# Recognizing a helix and an exposed strand: a nanobody against alkylmercury lyase

A protein surface that mixes hydrocarbon, charge and exposed backbone sets a binder several tasks at once. Nonpolar groups need covering, charged groups need partners or access to water, and backbone hydrogen bonds need close alignment. The site considered here, on an alkylmercury lyase from Micrococcaceae, presents all three across neighboring helices, a strand and loops.

The target sequence, which may be one domain of the protein: MTDYELRVIEGCPNTVPALSLFRSALEAAGLPVKRLRVRVVTSERDAQELGFQGSSSFIAAGKDLFPVVPVPAVSCRVYPSAGKMAGVPAFGSLLAAMLESGQEA

The starting binder, a nanobody (VHH) of 122 residues: QVQLVETGGGLVQAGGSLRLSCAASGNISGIQSMGWYRQAPGKQRELVAAITRDDIEVYADSVQGRFTISRDNAKNAVYLQMNSLTPEDTAVYFCNADLTLIFSALSPNAYWGQGTQVTVSS

Folding the sequences together gives this model.
């Protein structure tokens, strides 16, 4: 059973659109929204232990769905999207990453 | 206008458990999340846990795995089960209801309870 987690920092402006995006991707994948939990990263120590790459990070089964060269930080994260940088990934990219993550067994 | 009535605080030994309750009344149709924030002396109020209208659970990393939030839609109430308590959990715990999903103590769109003291002795 795959658990999904959105990792954020308090007050990040990307939290609302990121949560909406993850919710929509779960629905498109036919999964119950309540499988999603939100974790608010509050310390530099926990950011390092989690490999937290900034707010918001999309996690399936403990793994970042968009892995990058790790520079853990308690800060906002950007994603490449349609030739620009955005605070969330494209919906199709998130859904594809979730579906591929569920096939890793 | 939203009223929040909270109960369940108290004194407990380290390693122990407490359960907080909060019931919302009034014009609750616009509330997007309910939850708990805490404030220790000399510190800012910080998120502990929240739950959305569609049952997405939100936790601060410091309480992840130890605290569980739940909701009873029929009663418009939220509950916080607090296990494996440590002295660092000592604080006033405030019930929160927010019209947004920002999960911030600084939200201009929030309602607050009166606060209940939780004290964890070593």
């Amino acid at each position: 059973m795959t658990d999904y987690e959105l990792r954020v920092i308090e007050g990040c402006p990307n939290t609302v659109p990121a949560l909406s995006l993850f919710r929509s991707a779960l629905e498109a994948a036919g999964l119950p929204v309540k499988r999603l939990r939100v974790r608010v990263v509050t310390s530099e120590r926990d950011a390092q232990e989690l490999g937290f790459q900034g707010s918001s990070s999309f996690i399936a089964a403990g793994k970042d769905l968009f892995p990058v060269v790790p520079v853990p930080a308690v800060s906002c994260r950007v994603y490449p999207s349609a030739g620009k940088m955005a605070g969330v990934p494209a919906f199709g990219s998130l859904l594809a990453a979730m579906l591929e993550s569920g096939q890793e067994a | 206008q939203v009223q929040l009535v909270e109960t369940g605080g108290g004194l407990v030994q380290a390693g122990g458990s407490l359960r907080l309750s909060c019931a919302a009344s009034g014009n609750i149709s616009g509330i997007q999340s309910m939850g708990w924030y805490r404030q220790a002396p000399g510190k800012q109020r910080e998120l502990v846990a929240a739950i959305t209208r569609d049952d997405i659970e939100v936790y601060a990393d410091s309480v992840q795995g130890r605290f569980t939030i739940s909701r009873d839609n029929a009663k418009n109430a939220v509950y916080l089960q607090m296990n494996s308590l440590t002295p660092e959990d000592t604080a006033v715990y405030f019930c929160n209801a927010d019209l947004t999903l920002i999960f911030s103590a600084l939200s201009p769109n929030a309602y607050w309870g009166q606060g209940t003291q939780v004290t964890v002795s070593s």

Every structure and every effect on binding described here comes from computation, not measurement. Residues are numbered sequentially along each chain rather than by an antibody scheme.

In the starting model, the binder's CDR2 loop runs along the target's strand at Arg37 to Val40 and reaches toward helical Leu19, Arg23 and Val33. CDR3 meets the target's Glu10, Thr15 and Leu19, while framework residues touch its Arg39, Val40 and Asp46. Each variant is built on the best design so far and replaces it only by ranking higher.

## 1. L101I

The binder's Leu101, in CDR3, rests against the target's Leu19. Changing it to its isomer isoleucine is computed to be unfavorable. Ile101 keeps that contact and also reaches the target's Val16, so lost contacts do not explain the result. Branching nearer the backbone may suit this loop less well.

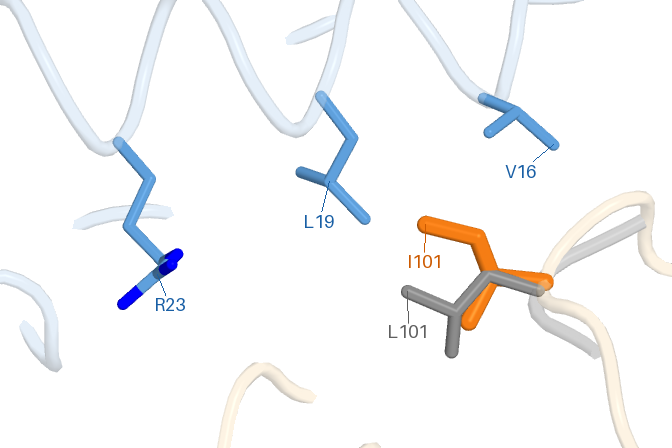
L101I is shown near the target's Val16, Leu19 and Arg23, with the old side chain gray, the new one orange and target residues blue. Throughout, dashed lines are the polar contacts of just the one model drawn; the text counts only contacts that most of the models share.

## 2. S104A

Ser104 of CDR3 only grazes the target's loop at Glu10 and Gly11. Removing its hydroxyl is predicted to be harmless, with the rank essentially unchanged. Ala104 lies against Glu10, which suggests that the hydroxyl contributes little. Serine stays.

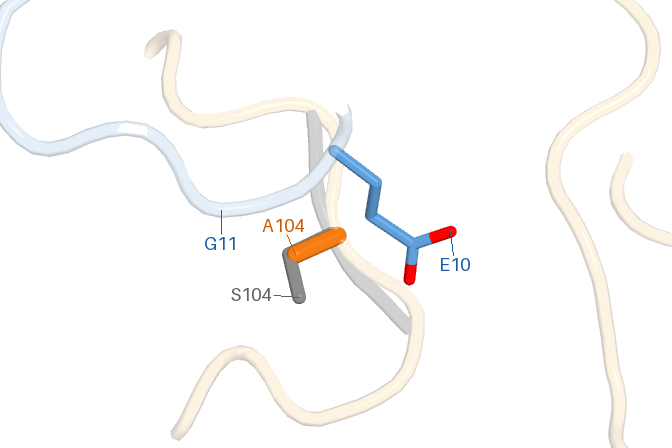
S104A is shown beside the target's Glu10 and Gly11.

## 3. F103R

The ring of the binder's Phe103 covers the target's Thr15 and Leu19. With arginine in its place, the variant ranks far lower, and the model finds no reliable arrangement of the complex. A charged group is probably costly to bury against this largely nonpolar patch.

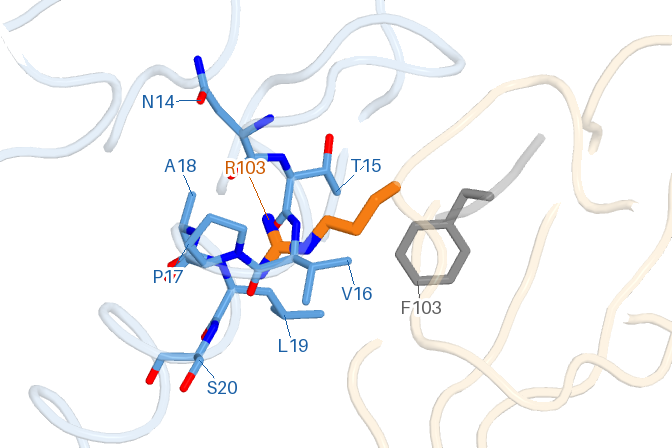
F103R, laid onto the earlier design's pose, is shown by the target's Thr15, Val16, Leu19 and their neighbors.

## 4. I56Y

Ile56 in CDR2 nestles among the target's Leu19, Val33 and Leu36, where the helices meet the strand. Tyrosine here is predicted to be very harmful. The complex can no longer be placed with confidence, perhaps because the ring is too large for the recess or its hydroxyl too polar.

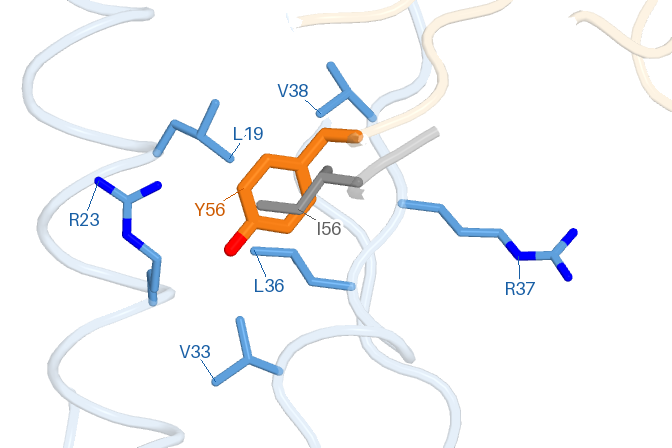
I56Y is shown among the target's Leu19, Val33, Leu36 and nearby residues.

## 5. I102N + F103Y

In CDR3, Ile102 brushes the target's Val16, and Phe103 lies on Thr15 and Leu19. The variant with both made more polar ranks lower. Asn102 remains at the margin of Val16, while Tyr103 keeps Thr15 but leaves Leu19. Uncovering that leucine is a plausible cause, although the two mutations cannot be separated.

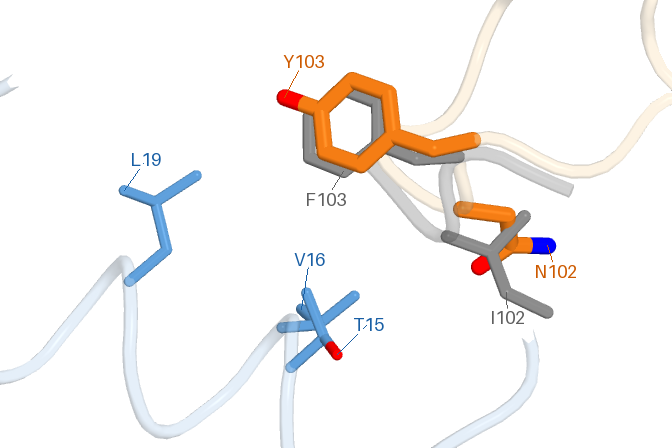
I102N + F103Y is shown with the target's Thr15, Val16 and Leu19.

## 6. I56F

Phenylalanine now replaces the binder's Ile56 in its cluster with the target's Leu19, Val33 and Leu36. This mutation is computed to be strongly unfavorable, and no dependable binding geometry emerges. Phenylalanine lacks tyrosine's hydroxyl, so the size or shape of the ring is the likelier problem for both.

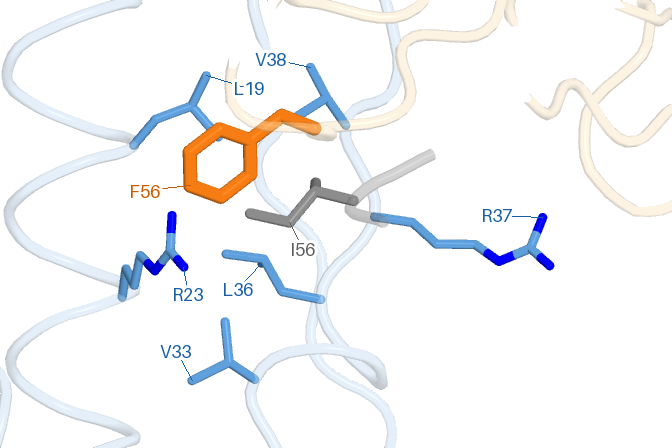
I56F is shown with the target's Leu19, Val33 and Leu36 around it.

## 7. D54Y

Asp54 of CDR2 forms a salt bridge with the target's Arg23. The tyrosine variant ranks lower. Tyr54 still leans on the arginine, but this neutral contact apparently does not make up for the lost charge pair.

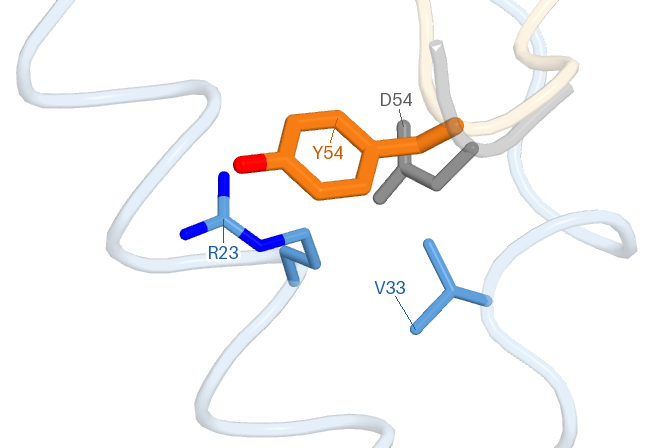
D54Y is shown next to the target's Arg23 and Val33.

## 8. I56W + Y59M

The binder's Ile56 occupies the recess lined by the target's Leu19, Val33 and Leu36, while Tyr59 hydrogen-bonds, backbone to backbone, with the target's Val38 and Val40. Together, tryptophan and methionine are predicted to be very harmful. The model settles on no convincing complex. Given the smaller rings already tried at position 56, tryptophan is the natural suspect, but methionine's share is unknown.

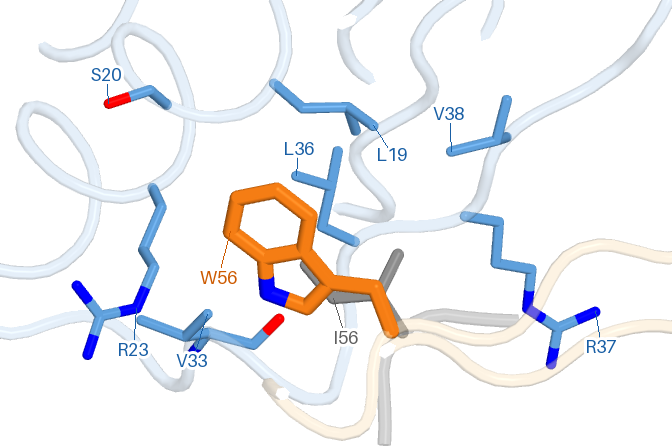
I56W is shown by the target's Leu19, Arg23, Val33 and Leu36.

## 9. D55I

Asp55 in CDR2 makes only glancing contact with the target's Lys34. Isoleucine leaves the rank about where it was. Ile55 has no consistent partner on the target, while the binder's distant Ser104 now touches and hydrogen-bonds to the target's Glu10. Position 55 seems peripheral, and the mutation is not kept.

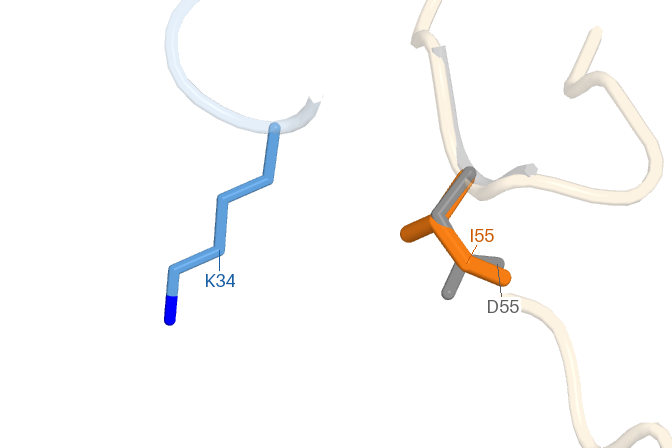
D55I is shown near the target's Lys34.

## 10. D54I

Isoleucine takes the place of the binder's Asp54, the salt-bridge partner of the target's Arg23. The change is computed to be strongly unfavorable and leaves the binder's placement uncertain. Like tyrosine, isoleucine gives up the charge, and it may fare worse because it also lacks a ring to lay against the arginine.

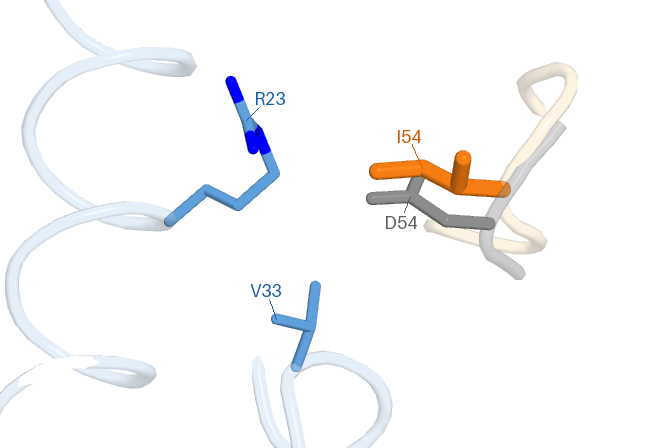
D54I is shown with the target's Arg23 and Val33.

## 11. Y59F + S104K

The binder's Tyr59 pairs through its backbone with the target's Val38 and Val40, and Ser104 skims Glu10 and Gly11. This combination ranks lower. Phe59 preserves the strand pairing, but CDR3 rearranges: Lys104 touches Gly11, and Ile102 gains a backbone hydrogen bond to it. Meanwhile, the binder's Leu101 and Phe103 leave the target's Leu19, and Ala105 loses its backbone hydrogen bond to Glu10. These losses probably outweigh the gains, though neither mutation is tested alone.

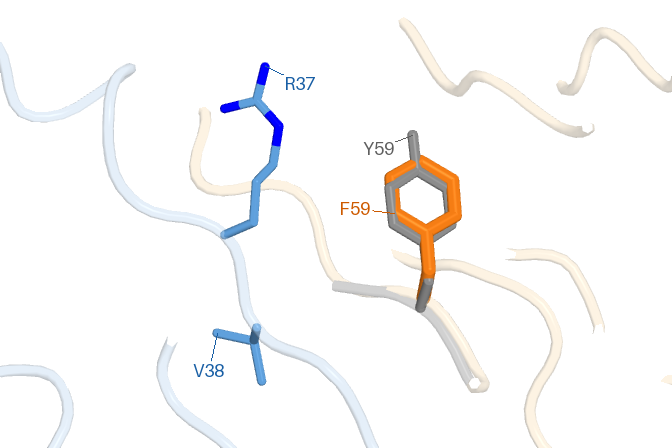
Y59F is shown alongside the target's Arg37 and Val38.

## 12. Y59W + S104Y

The same binder positions now receive larger aromatic residues, replacing Tyr59 on the target's strand and Ser104 at the fringe of its Glu10 and Gly11. The pair is predicted to be helpful, and this variant becomes the best design so far. Trp59 retains the backbone bonds to the target's Val38 and Val40, while Tyr104 lies against both Glu10 and Gly11. A broad ring may cover this loop well, since glycine leaves its backbone exposed, but the gain could come from either mutation.

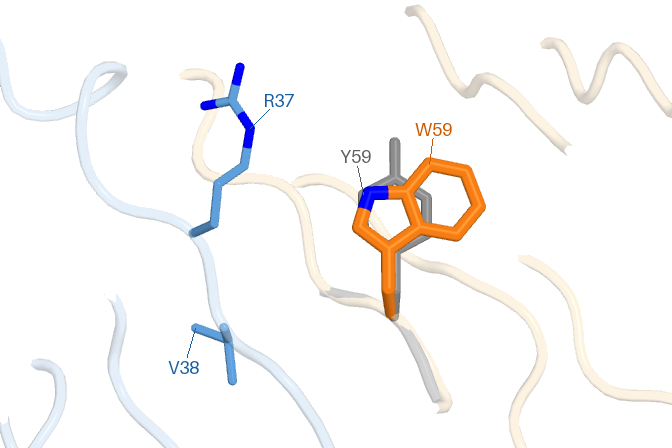
Y59W is shown beside the target's Arg37 and Val38.

## 13. L101E

In the design carrying Trp59 and Tyr104, the binder's Leu101 still rests on the target's Leu19. With glutamate there, the variant ranks higher and becomes the best design so far. Glu101 keeps the Leu19 contact and adds a salt bridge to the target's Arg23, which also pairs with the binder's Asp54. Glutamate seems suited to this boundary because its methylene groups can lie on the leucine while its carboxylate reaches the arginine.

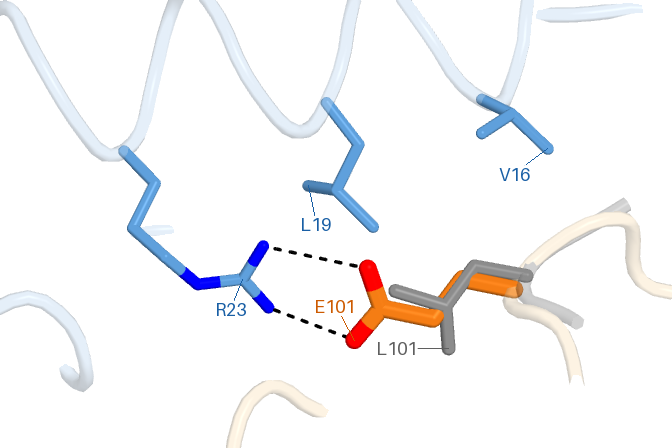
L101E is shown with the target's Val16, Leu19 and Arg23.

## 14. D54E + E101L

Both the binder's Asp54 and Glu101 pair with the target's Arg23; Asp54 now also touches Val33, and Glu101 touches Leu19. Lengthening the first and restoring leucine at the second is computed to be unfavorable. Glu54 keeps its salt bridge but leaves Val33 and approaches the target's like-charged Glu27. Leu101 touches only Leu19, and the binder's Ile102 loses its packing on the target's Val16. Undoing L101E could explain the drop by itself, so the effect of D54E remains unclear.

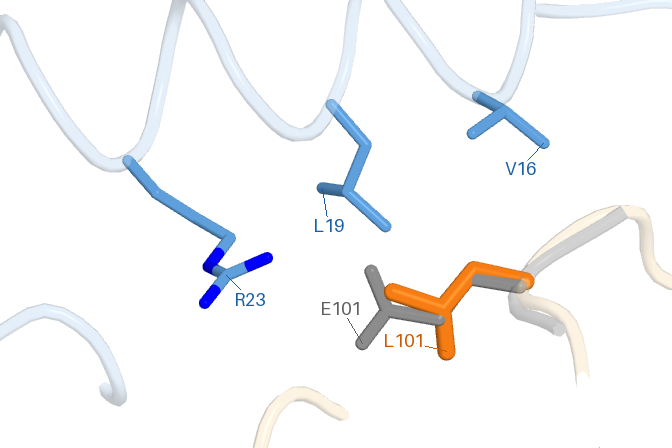
E101L is shown near the target's Val16, Leu19 and Arg23.

## 15. D54G + E101F

Glycine and phenylalanine replace the binder's Asp54 and Glu101, the acids flanking the target's Arg23 and touching Val33 and Leu19, respectively. The variant ranks far lower. Gly54 makes no lasting contact, Phe101 covers the target's Val16 and Leu19, and the binder's Ile102 comes away from Val16. Nonpolar contact apparently cannot compensate for leaving Arg23 without either acid, although glycine may also loosen CDR2.

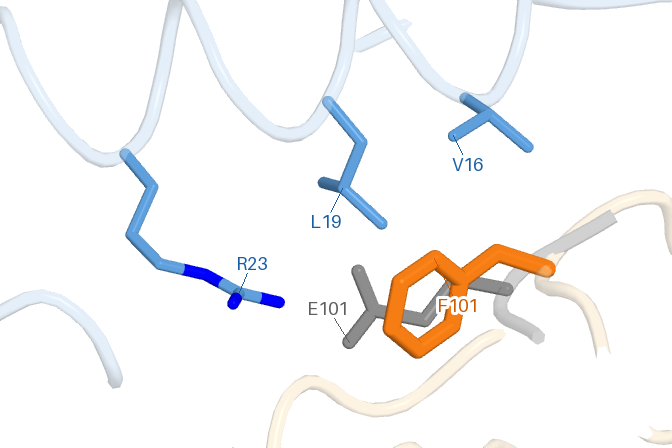
E101F is shown against the target's Val16, Leu19 and Arg23.

## 16. F103G

This mutation removes the binder's Phe103 ring from the target's Thr15 and Leu19. It is predicted to be harmful. Gly103 has no stable contact, the binder's Ile102 shifts from the target's Val16 to Leu19, and Tyr104 loses touch with Gly11. The ring probably both covers the helix and holds its neighbors in position.

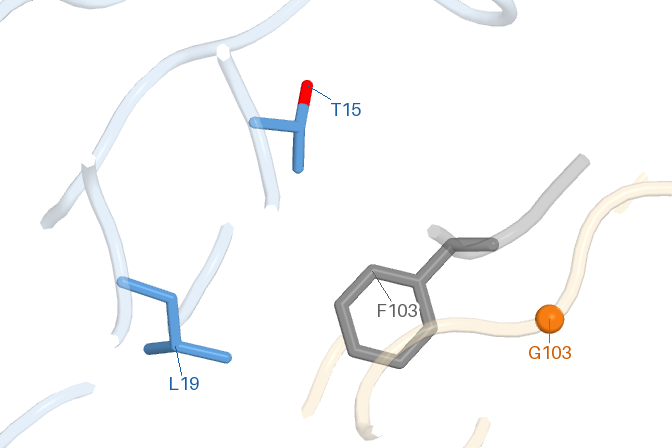
F103G is shown by the target's Thr15 and Leu19.

## 17. I102Q + A105H

The binder's Ile102 sits on the target's Val16, and Ala105 hydrogen-bonds through its backbone to Glu10. Glutamine and histidine together are predicted to be harmless, bringing no clear change in rank. Gln102 only skirts the target's Thr15 and Val16, while His105 keeps the backbone bond and adds packing and further hydrogen bonding with Glu10. A loss and a gain may cancel, or both may be minor. Neither mutation is carried forward.

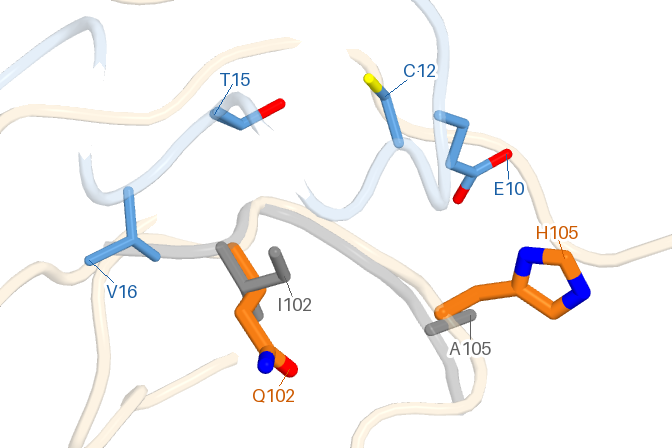
I102Q + A105H is shown with the target's Glu10, Cys12, Thr15 and Val16.

## 18. E101L + F103Y

The binder's Glu101 spans the target's Leu19 and Arg23, and Phe103 covers Thr15 and Leu19. Substituting leucine and tyrosine yields a variant that ranks lower. The salt bridge from position 101 disappears, Leu101 merely grazes the helix, and Tyr103 drifts toward the target's Glu10 and Gly11. The binder's Ile102 trades Val16 for packing and a backbone bond with Gly11, Tyr104 leaves Glu10, and Ile56 gains contact with Arg23. CDR3 appears to slide off the helix, but the cost cannot be divided between the mutations.

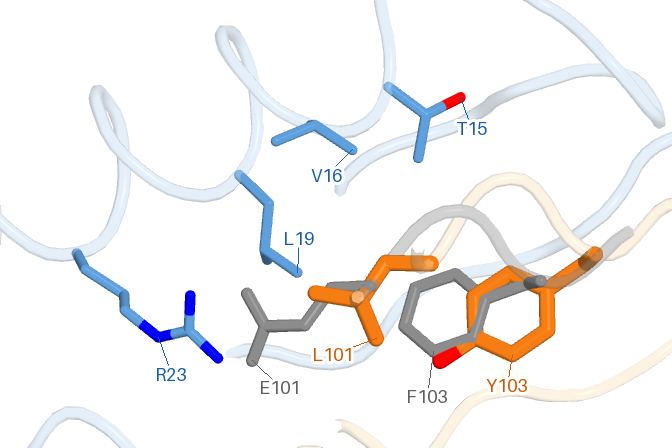
E101L + F103Y is shown with the target's Thr15, Val16, Leu19 and Arg23.

## 19. V58L + F103G

Val58 of CDR2 contacts the target's Val38, while the binder's Phe103 lies on Thr15 and Leu19. This pair of mutations is computed to be strongly unfavorable. Leu58 still touches Val38, and Gly103 again has no steady partner. F103G alone costs less on the same design, so V58L probably adds to the penalty, though the contacts do not show why.

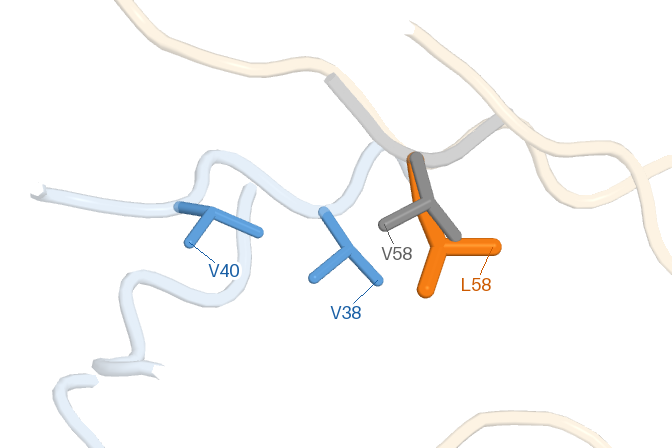
V58L is shown beside the target's Val38 and Val40.

## What this target wants from a binder

The best design overall is variant 13, which carries Y59W + L101E + S104Y. It ranks far higher than the starting nanobody, and its interface is predicted with moderate confidence.

Its sequence: QVQLVETGGGLVQAGGSLRLSCAASGNISGIQSMGWYRQAPGKQRELVAAITRDDIEVWADSVQGRFTISRDNAKNAVYLQMNSLTPEDTAVYFCNADLTEIFYALSPNAYWGQGTQVTVSS

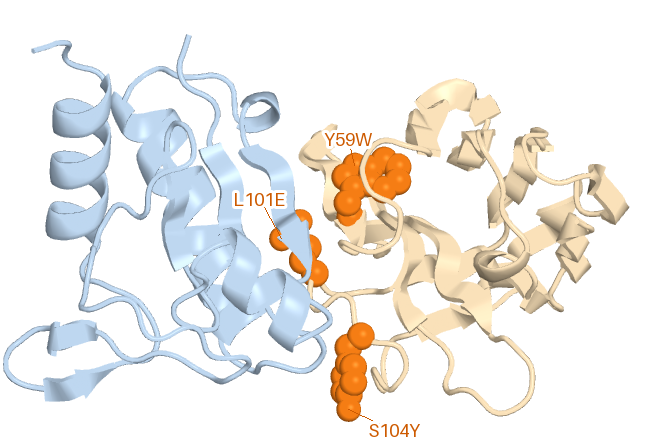
The whole final complex is shown with the target pale blue, the binder pale orange and the side chains that differ from the start as orange spheres.

The predictions favor acidic partners for the target's Arg23: aspartate at binder position 54 and glutamate at 101, where the side chain also covers the target's Leu19. Around that leucine they favor nonpolar groups of particular shapes, with isoleucine at 56 in the recess by the target's Val33 and Leu36, and phenylalanine at 103 across Thr15 and Leu19.

Along the target's strand, the modelled binder pairs its backbone at Glu57 and Trp59 with Val38, and at Trp59 and Asp61 with Val40. Its Val58 and Leu47 supply adjoining nonpolar contact, and Asp61 forms a salt bridge with the target's Arg39 despite lying near Asp46. Tryptophan at 59 and tyrosine at 104, over the target's Glu10 and Gly11, are favored as a pair. Binder position 55 appears tolerant, as do 102 and 105 when changed together.

The predictions argue against aromatic rings at binder position 56, loss of the acid at 54 or 101, arginine or glycine at 103, and probably tyrosine at 103 or leucine at 58. They also disfavor variants in which CDR3 gains contact with the target's loop at the expense of Leu19.